The binder covers a surface near the N-terminus of YddM, a putative HTH-type transcriptional regulator from Gammaproteobacteria. Here a proline-rich loop leads into a helical stretch whose hydrophobic side chains are flanked by charged ones. The starting design is a helical minibinder of 63 residues.

Target sequence: MTMHNPPHPGEFIRVVYLEPFNISARVVAKNLDVSASTFNRVISGKSGISPEMALRLSKALGRSPESWLTMQDHYNLWQAKQNTNLDNVHHMEFVST

Starting binder sequence: MSFQEKLVKEAREVLIKGDPEAMLDILEVANENKDLVSDKNYKEIFLFANFFYPYEDLELFQQ

Co-folded model of the target and the binder:
Amino acid sequence: MTMHNPPHPGEFIRVVYLEPFNISARVVAKNLDVSASTFNRVISGKSGISPEMALRLSKALGRSPESWLTMQDHYNLWQAKQNTNLDNVHHMEFVST
Amino acid sequence: MSFQEKLVKEAREVLIKGDPEAMLDILEVANENKDLVSDKNYKEIFLFANFFYPYEDLELFQQ
């Protein structure tokens, strides 16, 4: 099976930035100017990416702040698609016949 | 070392080296051999590619 859902930003940071380059969460938190506790909540998936965190992540790790926020939105939307019943949600027409 | 272990290892080395075209080649090999690559290992390769390329471009590449 191939992966079809987008990654949680925390997973992306751990797998792509921390592990391959042998960088500790503590070092990254210092460079983000946040507490280790705050950063650990992000990378464990317990906290989302706030706009302020997206700015910090962009400066420290790269990518645009929008890219970080969009990654979170893609993850959340994919999760919602798996768990939301839309059978009773109906299209509305806004154009008269 | 198994096929998929070699593929993940190459992908990791390509990430560290910073070679986006080589990474796409590796992702393509993984896509062509999905039955030989576990979901976990495929996801890791995909995440490495996502370092270089936006998710939207990679999603289309999976097709």

Binder helix 3 lays L47, F48, N50 and F51 across target P7, E11, F12, V15, V16 and Y17, while its K43 forms a salt bridge with target E11. From helix 1, L15 rests on target V16, P20 and F21, and from helix 4, Y55 meets the target's N-terminal loop. All structures here are computer models, and the effects on binding are predicted from them rather than measured. Each mutant is compared with the parent sequence, the best design up to that point.

## K43R

K43R, in binder helix 3, ranks higher than the starting design and becomes the parent sequence. Arginine keeps the salt bridge to target E11 and adds a hydrogen bond to the backbone of target N5. Its broad guanidinium group probably helps by serving both partners at once.

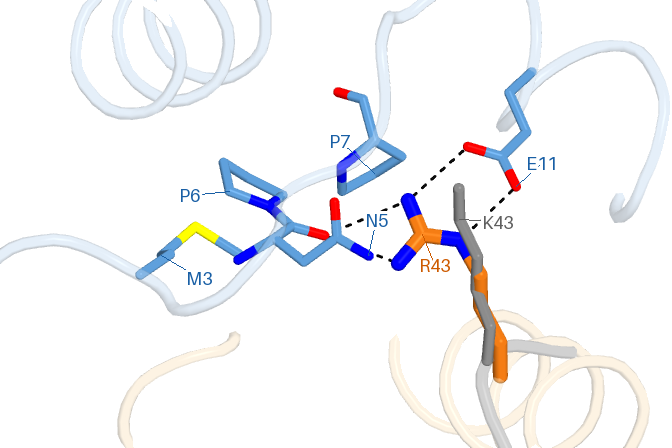
K43R is shown with the old side chain in gray, the new one in orange, and target residues including N5 and E11 in blue. Each close-up shows one of several predicted models, with close polar atoms joined by dashes; the description keeps to bonds found in a majority of the models.

## I16W

With I16W in helix 1, the design ranks lower. Isoleucine only grazes target P20 and F21, whereas tryptophan lies against F21. This closer contact does not explain the decline, and isoleucine stays.

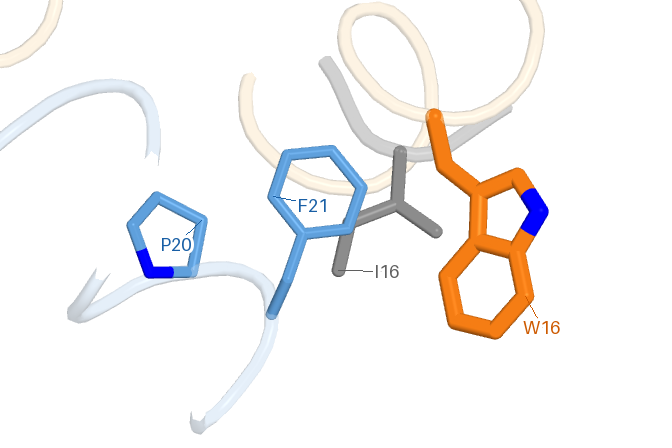
I16W is shown beside target P20 and F21.

## I16F

The smaller aromatic substitution I16F also ranks lower and is set aside. Phenylalanine settles against both target P20 and F21, so more hydrophobic contact from this position does not by itself improve predicted binding.

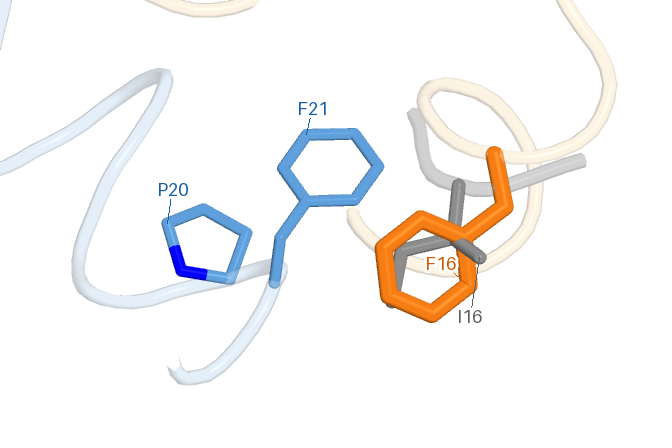
I16F appears with target P20 and F21.

## F51M

F51M, in helix 3, ranks about level with the parent sequence, which is retained. Methionine covers target V16 and Y17 as phenylalanine does, suggesting that this contact needs no aromatic ring.

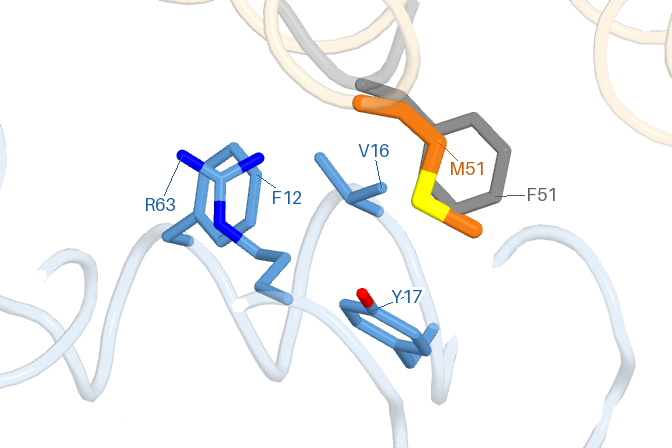
F51M is drawn among target F12, V16, Y17 and R63.

## L15I

The helix 1 mutant L15I ranks far lower, and leucine is kept. Both isomers touch target P20 and F21, so the contacts offer no clear cause. Branching next to the backbone may suit the helix or the local fit less well.

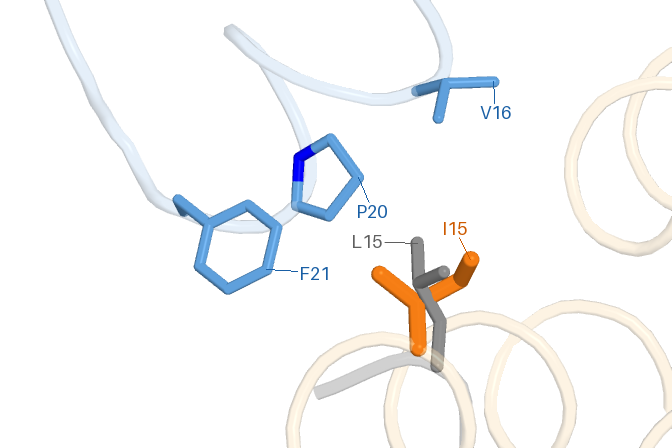
L15I is shown with target V16, P20 and F21.

## R43Q

R43Q ranks far lower than the parent sequence. Glutamine leans on target H4 but gives up the salt bridge to target E11 and the hydrogen bond to target N5, which suggests that a positive charge matters here. Binder F48 also loses contact with target V15 and P20.

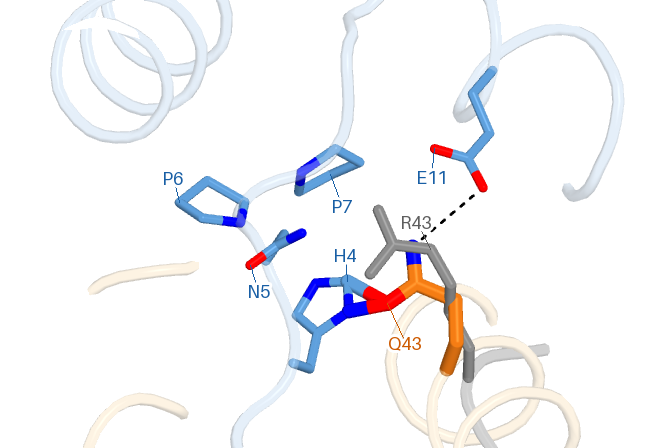
R43Q appears alongside target H4, N5 and E11.

## I16D

Introducing an acid through I16D makes the design rank far lower. Aspartate contacts target F21, which isoleucine only skims. A short carboxylate probably pays a high price for shedding water beside that ring.

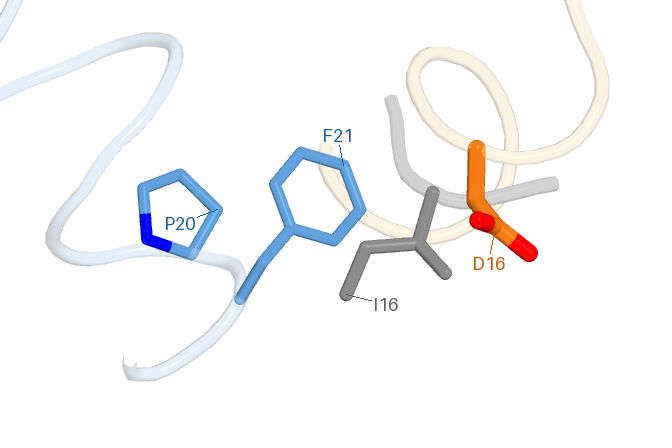
I16D is drawn next to target P20 and F21.

## R12A+L15Y

The double mutant R12A+L15Y ranks lower and is discarded. In helix 1, alanine removes a glancing contact with target P20, while tyrosine keeps leucine's partners and also reaches target V16, hydrogen bonding to its backbone. Further away, binder N50 loses its backbone hydrogen bond to target R63. The decline cannot be assigned to either substitution alone.

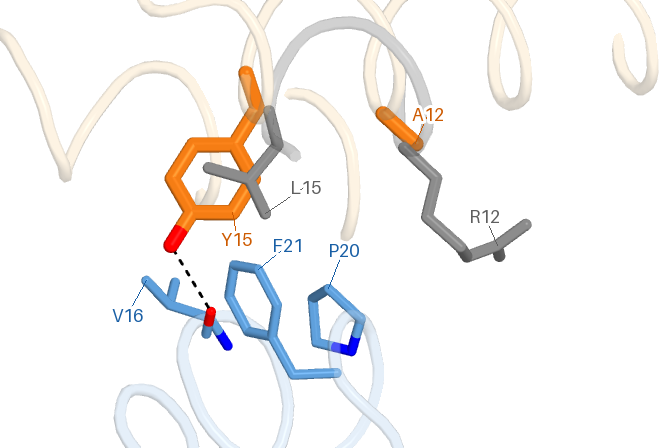
R12A+L15Y is shown with target V16, P20 and F21.

## E44R

E44R, in helix 3, ranks higher and joins K43R in the parent sequence. Arginine rests on target V15, which glutamate hardly reaches, and binder R12 gains a hydrogen bond to the backbone of target P20. Reversing the charge may also suit a target helix that carries the acidic E11 and E19.

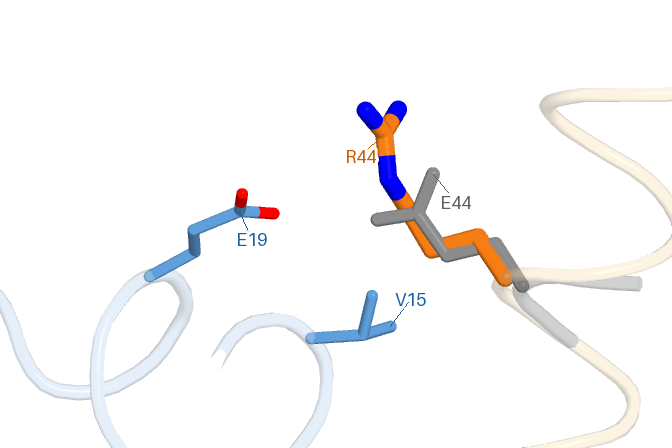
E44R appears beside target V15 and E19.

## R44W

With R44W the design ranks far lower, so arginine remains. Tryptophan makes only marginal contact with target V15, and the hydrogen bond from binder R12 to target P20 disappears. The rigid ring seems unable to follow this surface as arginine's flexible chain does.

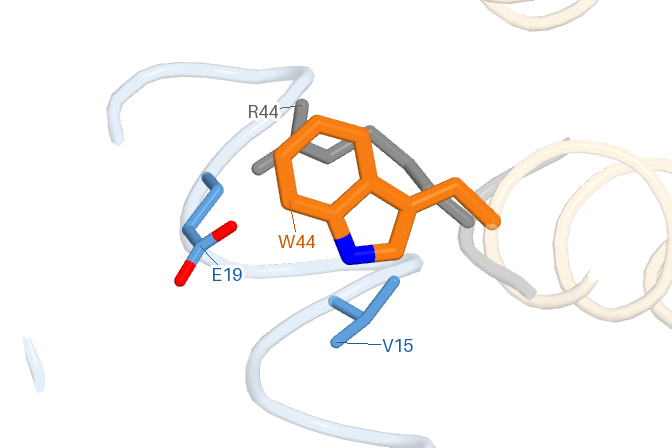
R44W is drawn with target V15 and E19.

## I16K

I16K leaves the ranking essentially unchanged and is not adopted. Lysine preserves the contact with target F21 that isoleucine makes in the current parent sequence. It also hydrogen bonds to the backbone of target P20, but binder R12 loses its own bond there, so the exchange may cancel out.

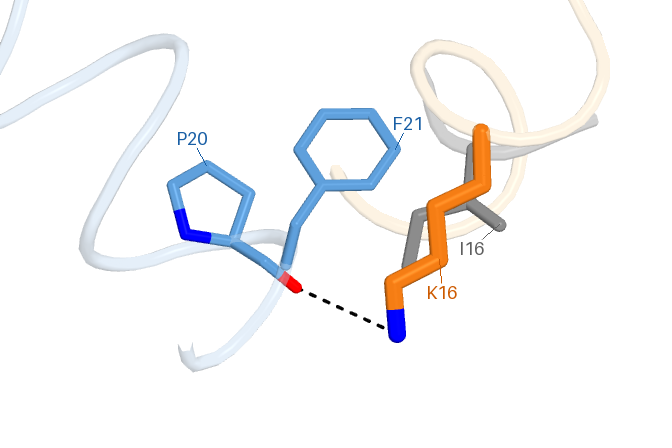
I16K is shown near target P20 and F21.

## R12W

R12W, in helix 1, ranks far lower. Arginine lies against target P20 and hydrogen bonds to its backbone, whereas tryptophan merely brushes it. A long, flexible donor appears to fit this edge of the site better than a bulky ring.

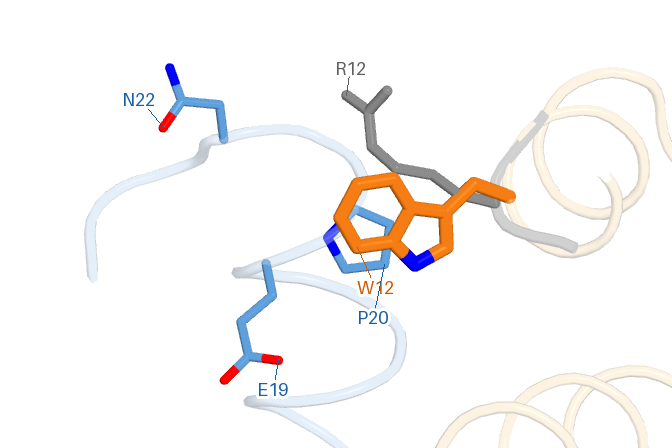
R12W appears with target E19, P20 and N22.

## L47V

Shortening a central helix 3 side chain with L47V gives a mutant that ranks far lower. Leucine spans target P7, E11 and V15; valine keeps V15 and meets target F12 but no longer reaches P7 or E11. Binder R12 also loses its hydrogen bond to target P20. Leucine's reach probably matters more than the contacts gained elsewhere, which include a salt bridge from binder R44 to target E19.

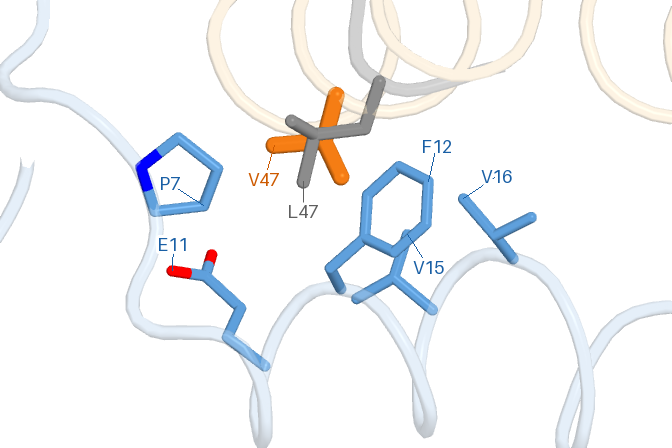
L47V is drawn among target P7, E11, F12 and V15.

## N50L+Y55F

Together, N50L+Y55F rank higher, and both are carried forward. In helix 3, leucine retains the contact with target F12 and the backbone hydrogen bond to target R63, and extends to target P7. In helix 4, phenylalanine stays on target M3, P6 and P7 but lacks tyrosine's hydrogen bond to the backbone of target H4. Less polar side chains plausibly suit this proline-rich patch, although their separate effects are unknown.

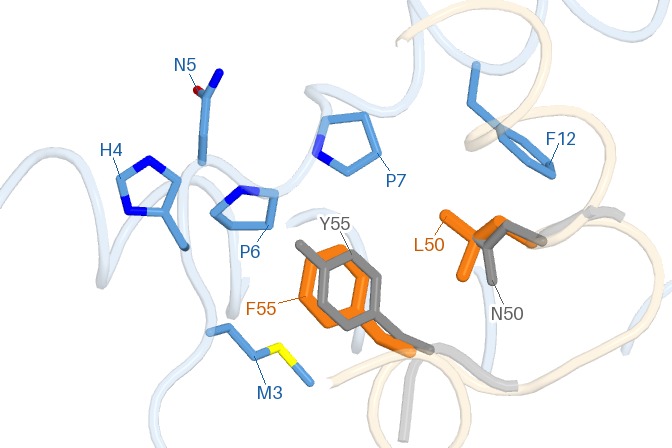
N50L+Y55F is shown with target M3, H4, P6, P7 and F12.

## F51E

The F51E mutant ranks higher and becomes the parent sequence. Glutamate still lies against target V16 and Y17, and its carboxylate adds a hydrogen bond to Y17 and a salt bridge to target R63. Since methionine kept the packing without a gain, these polar interactions are the likely source of the improvement. Binder Q62 also picks up contacts with target T2 and M3.

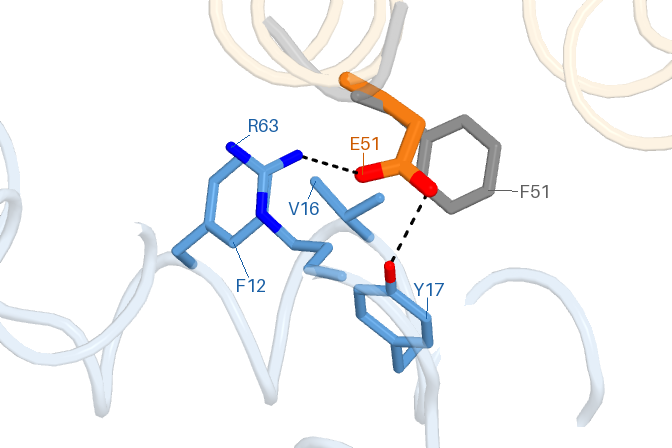
F51E appears alongside target V16, Y17 and R63.

## R43E

The charge reversal R43E ranks far lower. It removes the bonds to target N5 and E11 and puts a negative charge close to E11. The expected repulsion, taken with the glutamine result, argues for keeping a basic residue here.

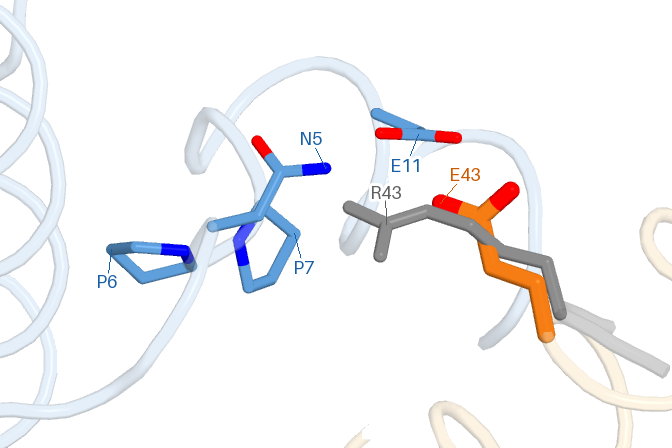
R43E is drawn near target N5 and E11.

## E51T

E51T ranks lower, and glutamate is retained. Threonine has a backbone hydrogen bond to target R63 but loses the salt bridge and the contacts with target V16 and Y17. It is uncharged and probably too short to cover this patch.

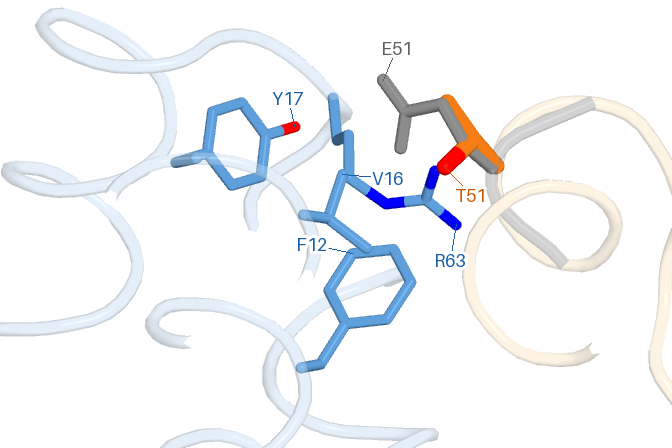
E51T is shown with target V16, Y17 and R63.

## The resulting design

The best design overall is K43R+E44R+N50L+F51E+Y55F. It ranks far higher than the starting design, and its interface is predicted with confidence.

Final binder sequence: MSFQEKLVKEAREVLIKGDPEAMLDILEVANENKDLVSDKNYRRIFLFALEFYPFEDLELFQQ

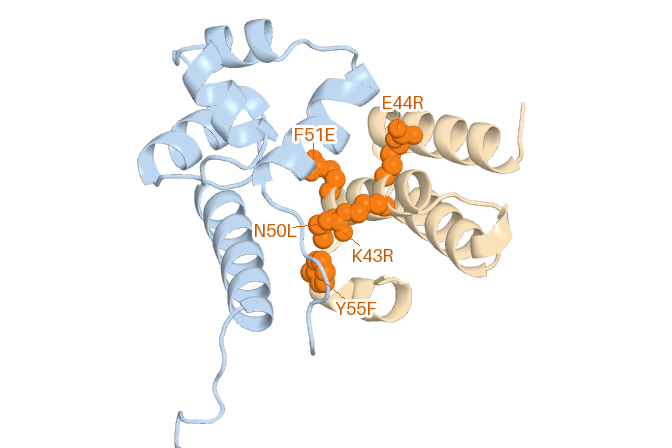
The final complex is shown with the target in pale blue, the binder in pale orange, and side chains that differ from the start as orange spheres.

The predictions favor a binder whose helix 3 offers a hydrophobic centre bordered by matched charges. At the centre, binder L47 spans target P7, E11 and V15, with binder F48 beside it. Around it, the preferred residues are arginine at 43 for target E11 and the N5 backbone, arginine at 44 over target V15, and glutamate at 51 for target Y17 and R63. Binder L50 and F55 are favored as a pair against the target's N-terminal loop. In helix 1, binder R12 and L15 are best retained against target P20, while position 16 accepts isoleucine or lysine.

On the binder, the predictions argue against glutamine or an acid at 43, tryptophan at 12 or 44, and aromatics or aspartate at 16. They also disfavor the β-branched replacements tried at 15, 47 and 51, even where the chemical change looks conservative.